Minibinder design against a DUF2384 domain-containing protein

An arginine on a target helix was the most distinctive residue of this site, meeting the starting binder through a salt bridge, backbone hydrogen bonds and side-chain packing. Around it lay a hydrophobic patch, a partly nonpolar loop and several charged residues. The target was a DUF2384 domain-containing protein from Pseudomonadaceae, possibly just one domain of it, and the binder was a helical protein of 93 residues. Every structure and every conclusion about binding here came from computational prediction, not measurement.

Target sequence: MARESALDFHPTSFEALMEAIRAVNRVMFSPERYVKVFSMDQQTFAQRAHVHRNTVRNAPESDKVQGYIRDTIRVVRAVADMGTDIDKAIYWFKNEPLQTFGYKTAEEIVSDGKTDKLLEYLQSWEAGAQG

Starting binder sequence: NEVVLNATPEEAAEIIFEEIVELLQLTPEERAELRRLWERDRALVEATIRRHAARTGGRIILEAAVPNVIDELILNDEDFFEFVLRVLERLRQ

The two are predicted to dock like this:
Amino acid sequence: MARESALDFHPTSFEALMEAIRAVNRVMFSPERYVKVFSMDQQTFAQRAHVHRNTVRNAPESDKVQGYIRDTIRVVRAVADMGTDIDKAIYWFKNEPLQTFGYKTAEEIVSDGKTDKLLEYLQSWEAGAQG
Amino acid sequence: NEVVLNATPEEAAEIIFEEIVELLQLTPEERAELRRLWERDRALVEATIRRHAARTGGRIILEAAVPNVIDELILNDEDFFEFVLRVLERLRQ
Repeated sequence: MARESALDFHPTSFEALMEAIRAVNRVMFSPERYVKVFSMDQQTFAQRAHVHRNTVRNAPESDKVQGYIRDTIRVVRAVADMGTDIDKAIYWFKNEPLQTFGYKTAEEIVSDGKTDKLLEYLQSWEAGAQG
Repeated sequence: NEVVLNATPEEAAEIIFEEIVELLQLTPEERAELRRLWERDRALVEATIRRHAARTGGRIILEAAVPNVIDELILNDEDFFEFVLRVLERLRQ
């Protein structure tokens, strides 16, 4: 066996998420693994990160590629910390329209460069939503 | 758990340096280049460690799984994240 299977692309814990997308030997985060975990193709990833598709293949260490993945992880972790499994937090990230942000999803808000504002909103929401 | 309590920023910096070497599986030449960047930007590295300690109650916490500490630094500290990106870009050459 040269490598582990791709079973890790459906993580349910934060540690499993980090394991699934952490790059081996070259970069902090792997966009190739990210798109599998977040169910998108590389062209969509490039659009979200505001890079050309060739940048994703040839310079995955670029600030925009790494920063987009980092910001995604920061948001997903913040949602999961409210008591939600990582897989449900990823689903929310991709699908839940947020009225406060013009019914954009968290994925769109991160792509718009408004990650810090979204995190502030989640912190205020957590204070009111504690069980 | 291998929490390093009362470690100085200098001691913590060396532990983190060695864990980055292991995480990225650096060759000896790449390790030497990381060392040069580390020493050039020593003040940034030590400030990162101080900010981390402030977030964790004033202690320098190095968990048994040091990659988790590196993940925390990268996720929570913009200056350190950008430093690591510069390292990765330099090592690509």

The starting binder made its main contacts through helices 3 and 4, and the arginine was the target's Arg70. All mutations were in the binder. Each variant was built on and compared with the template, the best design up to that point.

When L23Q, I74T and L75W were made, predicted binding was far poorer. Binder Leu75 had packed against the target's Phe14, Met18 and Ile73, and Ile74 against its Met28 and Phe29, while Leu23 only grazed its Arg22. The variant had no reliable pose. Tryptophan may have been too bulky or threonine too polar for these hydrophobic surfaces, but the effects could not be separated.

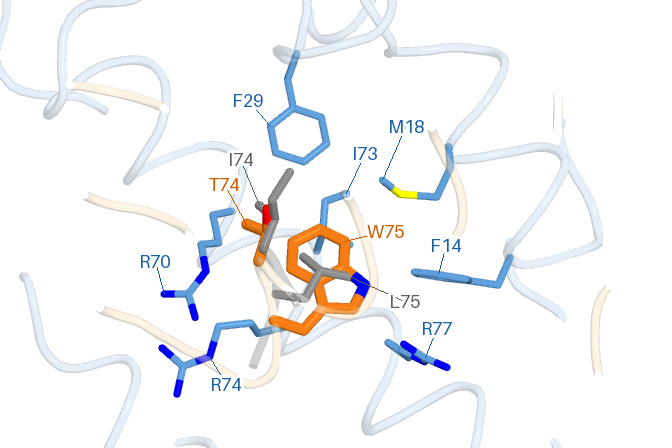
L75W and I74T near target Phe14, Met18, Phe29 and Ile73, with old side chains gray, new ones orange and target residues blue. These views use one predicted model apiece and draw its polar contacts as dashes; a bond that most other predictions lack is treated as absent in the text.

For predicted binding, L75H with L85Y was severely detrimental. Binder Leu85, in helix 4, had rested on the target's Met28, Asp63 and Gln66. Both leucines became more polar rings, and again no dependable pose emerged. Histidine was plausibly a poor partner for the hydrophobic patch.

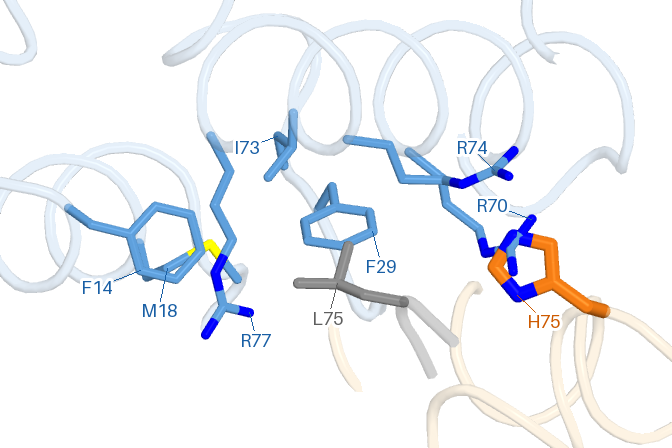
L75H, laid onto the earlier design's pose, near target Phe14, Met18 and Ile73.

The binder with D71N and L75F was a much weaker predicted hit than the template. Binder Asp71 had touched the target's Met18 and formed a salt bridge with its Arg22, which neutral asparagine could not do. Phenylalanine kept position 75 hydrophobic but enlarged it. The complex could not be modelled with confidence, and either change might have been responsible.

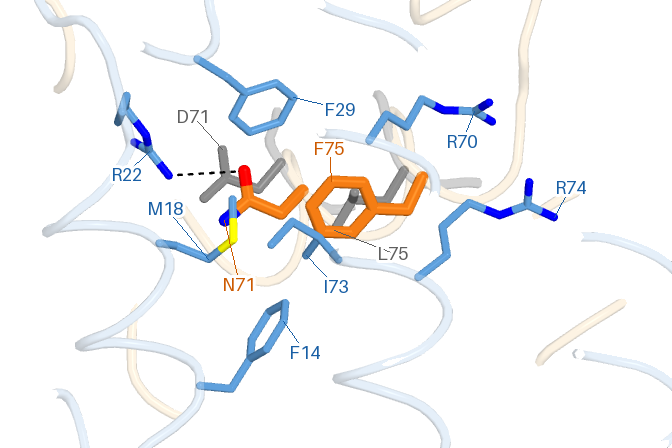
L75F and D71N near target Phe14, Met18, Arg22 and Ile73.

With A64D and E78P included, the binder was expected to track the template closely. Position 64 had no lasting target contact. Binder Glu78, in helix 4, gave up a salt bridge with target Arg70, which proline only brushed. That bridge therefore seemed dispensable, perhaps because water competes well for surface charges. The template stayed unchanged.

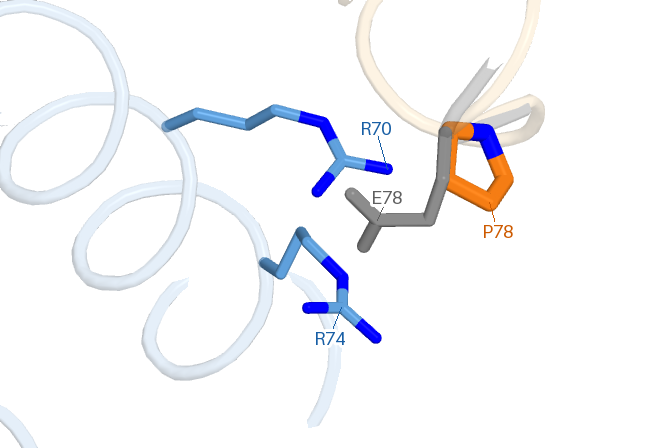
E78P beside target Arg70 and Arg74.

What W38Y and L88I produced was tighter predicted binding. Binder position 38, in helix 2, stayed clear of the interface. Leu88, in helix 4, had packed against the target's Arg26, Val27 and Glu61, and isoleucine exchanged the Arg26 contact for Met28. Its different branching may have suited the loop's nonpolar side chains, although W38Y could also have contributed. Both mutations entered the template.

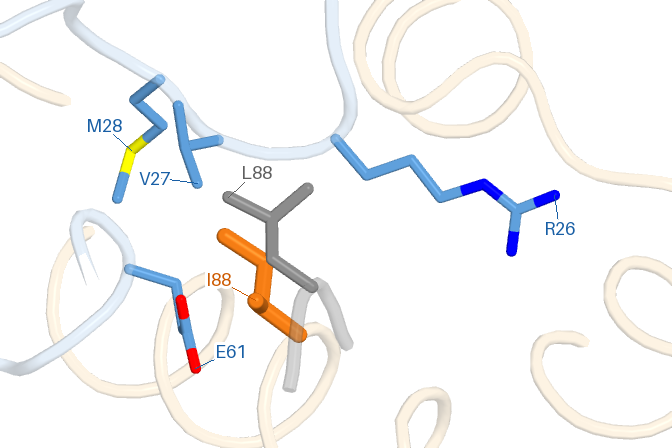
L88I beside target Arg26, Val27, Met28 and Glu61.

When A47S and P67S were made, predicted binding was poorer. Neither position, in helices 2 and 3 respectively, held a steady target contact before or after. Binder Leu75 lost a contact with target Arg77, but the contacts offered little explanation.

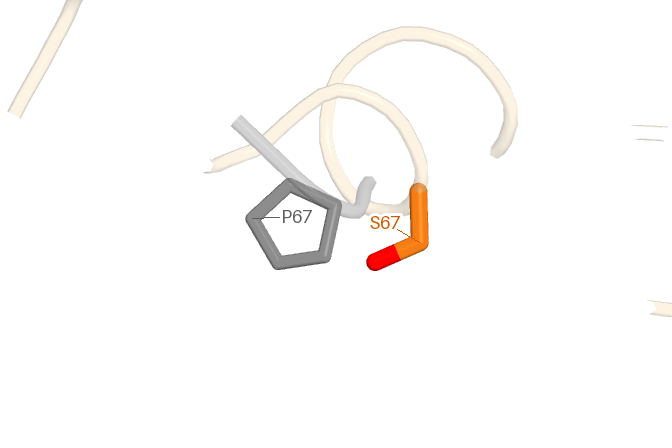
P67S, with no target residue close enough to be drawn.

For predicted binding, Q25K with I88R was strongly detrimental. Binder Gln25, in a loop, had skimmed the target's Val24 and Arg26, and lysine lost that touch. Arg88 left target Val27 but kept Met28 and formed a salt bridge with Glu61. Elsewhere, binder Glu30 lost its bridge to target Arg26, and Ile74 moved from target Met28 to Val27. Lysine may have been unwelcome near the positively charged Arg26, though the contacts did not establish this.

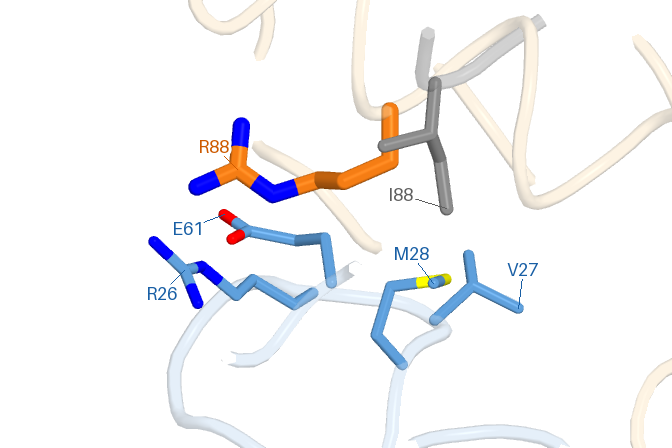
I88R beside target Arg26, Val27, Met28 and Glu61.

The binder with Q25L and R92K was a weaker predicted hit. Leu25 made no steady target contact, while Lys92, in helix 4, added a salt bridge to the packing that arginine had made with target Glu61. Binder Leu23 and Leu24 rearranged along the target loop, and the bridge from Glu30 to target Arg26 disappeared. Both substitutions of Gln25 had now accompanied losses, but neither was tested alone.

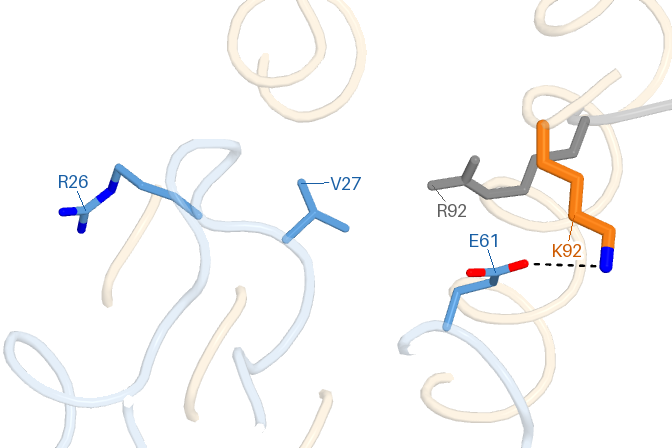
R92K beside target Arg26, Val27 and Glu61.

With I74F, F81Y and L85Y included, the binder was expected to underperform the template. Binder Phe74 kept target Phe29 but traded Met28 for Arg70. Phe81, in helix 4, had lain across the target's Met28, Gln66, Gly67 and Arg70. Tyrosine retained the Arg70 packing and hydrogen bonded to Asp63 and the backbone of Gly67, while Tyr85 traded target Gln66 for Ser62. The pose shifted, bringing binder Arg51 near the like charge of target Arg77. The new hydrogen bonds apparently did not repay the disturbed fit.

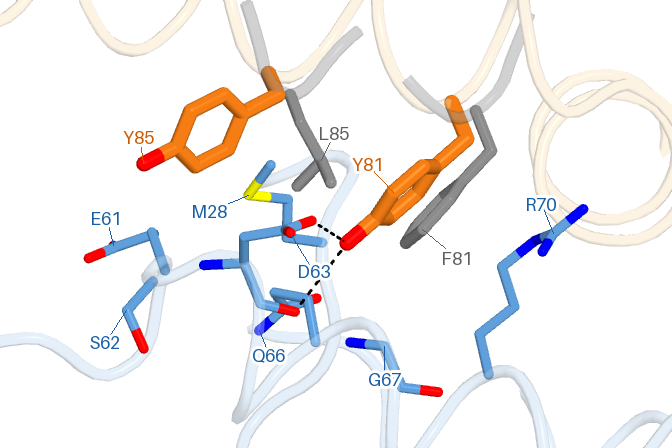
F81Y and L85Y near target Met28, Asp63, Gln66, Gly67 and Arg70.

What A65V and I88R produced was much tighter predicted binding. Position 65, in helix 3, made no steady target contact. Arg88 again lay on target Met28 and paired with Glu61, a natural role for a long side chain with a charged tip. Binder Arg55 gained a salt bridge with target Glu15, and Pro67 reached target Arg22, although Glu30 again lost its bridge. Since I88R had also appeared in a much poorer variant, its companion mutation evidently mattered. Valine may have adjusted the binder's own packing. Both mutations were carried forward.

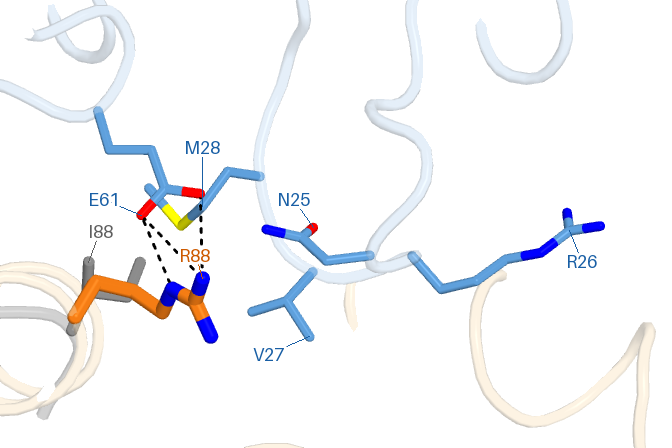
I88R beside target Asn25, Arg26, Val27, Met28 and Glu61.

When L24I, I74A and E78L were made, predicted binding was poorer. Binder position 24, in helix 1, still packed on target Val27, and position 78 only grazed target Arg70 either way. Ala74 kept the backbone hydrogen bond to Arg70 but lost isoleucine's packing against that residue and Phe29. The missing hydrophobic bulk was the likeliest cause.

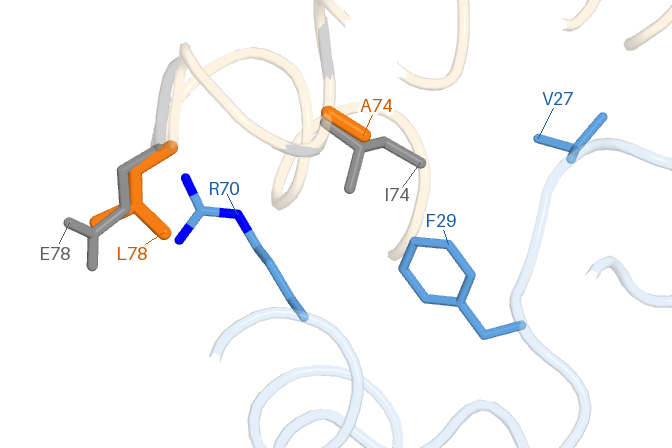
I74A and E78L near target Val27, Phe29 and Arg70.

For predicted binding, I70R with E78H was detrimental. Binder Ile70, in helix 3, had packed against target Val27, whereas its replacement put a positive charge near target Arg22. Binder His78 gained a hydrogen bond to target Arg70, but Ile74 lost its packing there. Exchanging a hydrophobic contact for repulsion probably outweighed the new bond.

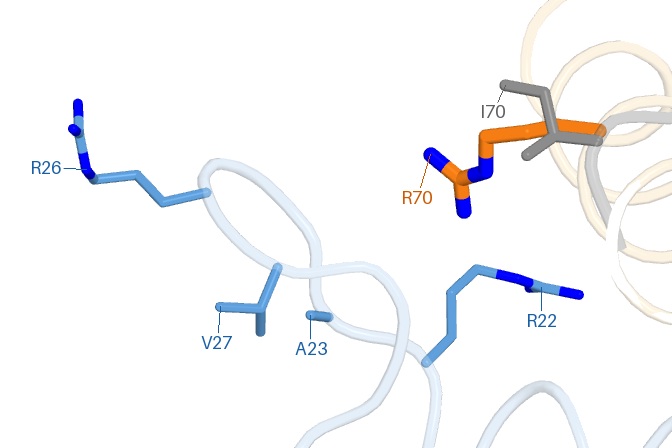
I70R near target Arg22, Arg26 and Val27.

The binder with E72Q, I74V and L75V was a far weaker predicted hit. Binder Glu72, in helix 3, had formed a salt bridge with target Arg77, which glutamine reduced to a hydrogen bond. Both valines kept their backbone bonds to target Arg70. Val75 still reached target Ile73, and Val74 kept Phe29 but stopped packing on Arg70. Several small losses may have added up, and valine also favors helices less than leucine does.

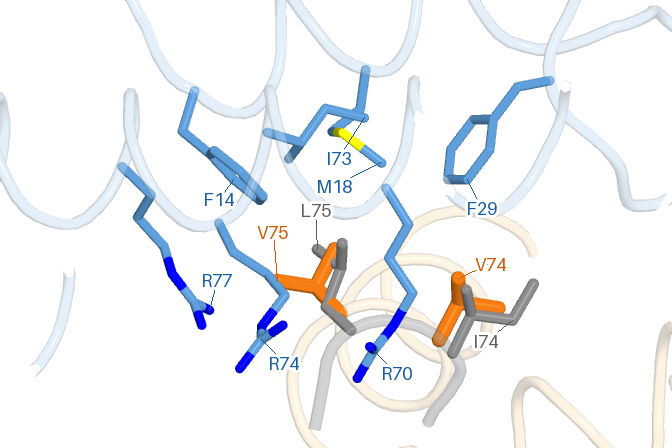
L75V and I74V near target Phe14, Met18, Phe29, Arg70 and Ile73.

With N76W, F81L and R88N included, the binder was expected to fall far short of the template. Binder position 76, in helix 3, remained at the fringe of the target's Arg70 and Arg77. Leu81 kept Arg70 but lost the target's Gln66 and Gly67, where a flat ring could presumably lie close against the glycine backbone. Asn88 touched target Arg26 and hydrogen bonded to the Val27 backbone, giving up Met28 and the Glu61 bridge. Either shortened side chain could have been costly.

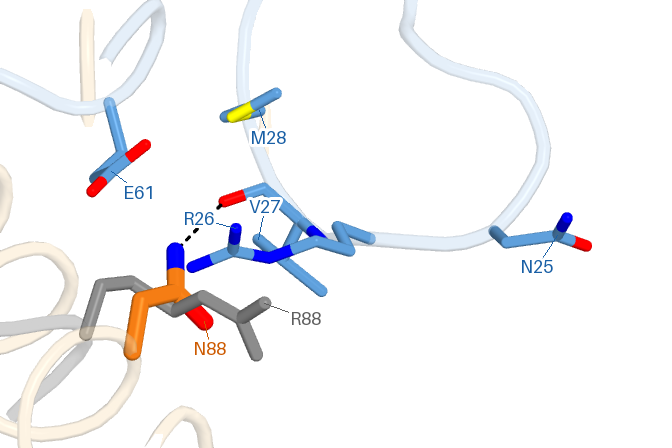
R88N beside target Arg26, Val27, Met28 and Glu61.

What L24K, R55M and E72D produced was much weaker predicted binding. Binder Lys24 still touched target Val27, and Asp72 still bridged to target Arg77. Met55, in helix 2, kept arginine's packing on target Glu15 but could not form its salt bridge. That was the only evident loss, so the contacts explained the size of the drop only partly.

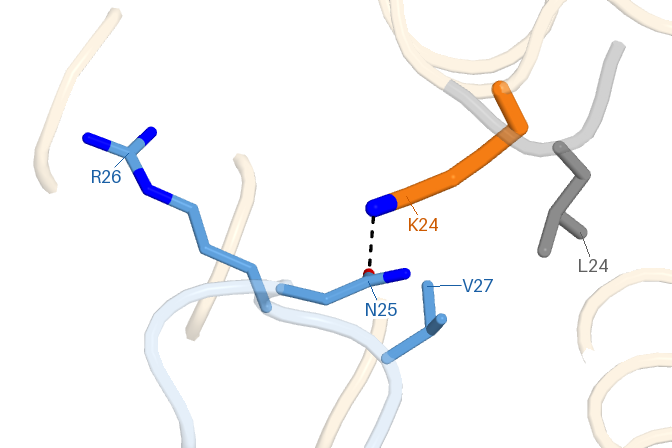
L24K beside target Asn25, Arg26 and Val27.

When L75A and V84T were made, predicted binding was far poorer. Binder Ala75 lost its packing on target Ile73 and the backbone bond to Arg70, merely skimming the patch. Position 84, in helix 4, moved from target Met28 to Val27, and binder Arg88 lost its bridge to target Glu61. Alanine probably left the patch underfilled, loosening the wider interface.

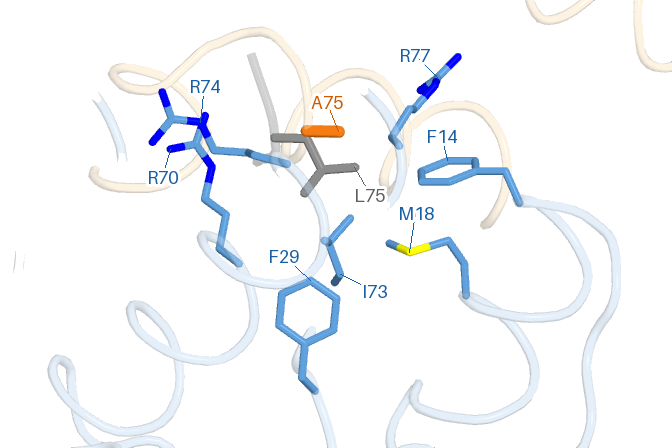
L75A near target Phe14, Arg70, Arg74 and Arg77.

For predicted binding, L26A, P67S and E89R together were beneficial. Binder loop position 26 stayed out of contact. Ser67 kept proline's packing on target Arg22 and added a hydrogen bond to Arg26, which also bonded to binder Glu63 through the backbone. In helix 4, Glu89 had made no steady contact, whereas Arg89 formed a salt bridge with target Asp63, plausibly a better charge match. P67S had earlier accompanied a loss while out of the target's reach, so any benefit seemed to depend on context. All three mutations were kept.

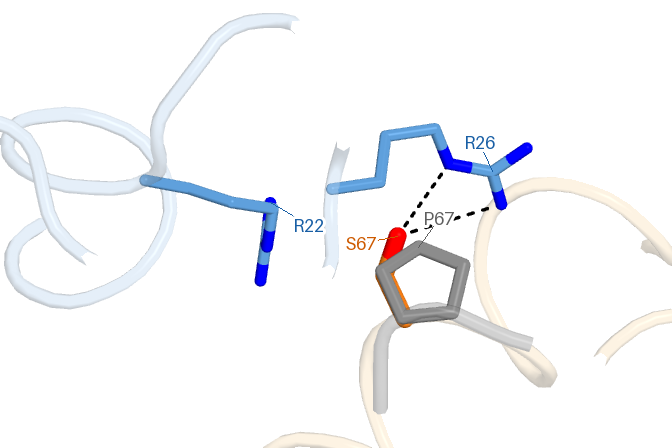
P67S beside target Arg22 and Arg26.

This variant was the best overall, with a confidently modelled interface and far better predicted binding than the start. It carried L26A, W38Y, A65V, P67S, L88R and E89R.

Final binder sequence: NEVVLNATPEEAAEIIFEEIVELLQATPEERAELRRLYERDRALVEATIRRHAARTGGRIILEAVVSNVIDELILNDEDFFEFVLRVRRRLRQ

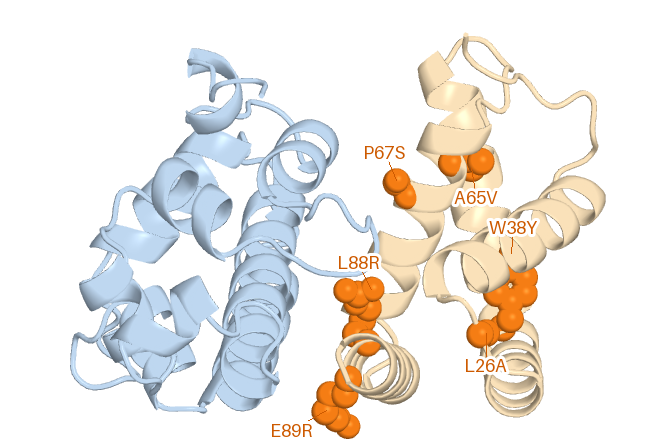
The final complex, with the target pale blue, the binder pale orange and side chains that differ from the start as orange spheres.

The predictions favored a hydrophobic center with closely fitted side chains, though no mutation was tested alone. Binder Leu75 covered the target's Phe14, Met18 and Ile73, and every variant replacing it, whether with something larger, smaller or more polar, fared far worse. Ile74 suited target Phe29, and both residues made backbone hydrogen bonds to target Arg70. Phe81 and Leu85 supplied nonpolar packing around target Gln66, while Leu24, Ile70 and Val84 did so at target Val27.

Around that center, the predictions favored complementary charges: binder Asp71 and Glu72 facing target Arg22 and Arg77, and binder arginines at 55 for target Glu15, at 88 and 92 for Glu61, and at 89 for Asp63. A small polar residue at binder position 67 fitted once target Arg26 was within reach. They argued against shrinking the central side chains, trading their packing for hydrogen bonds, or placing positive charge beside the target's arginines.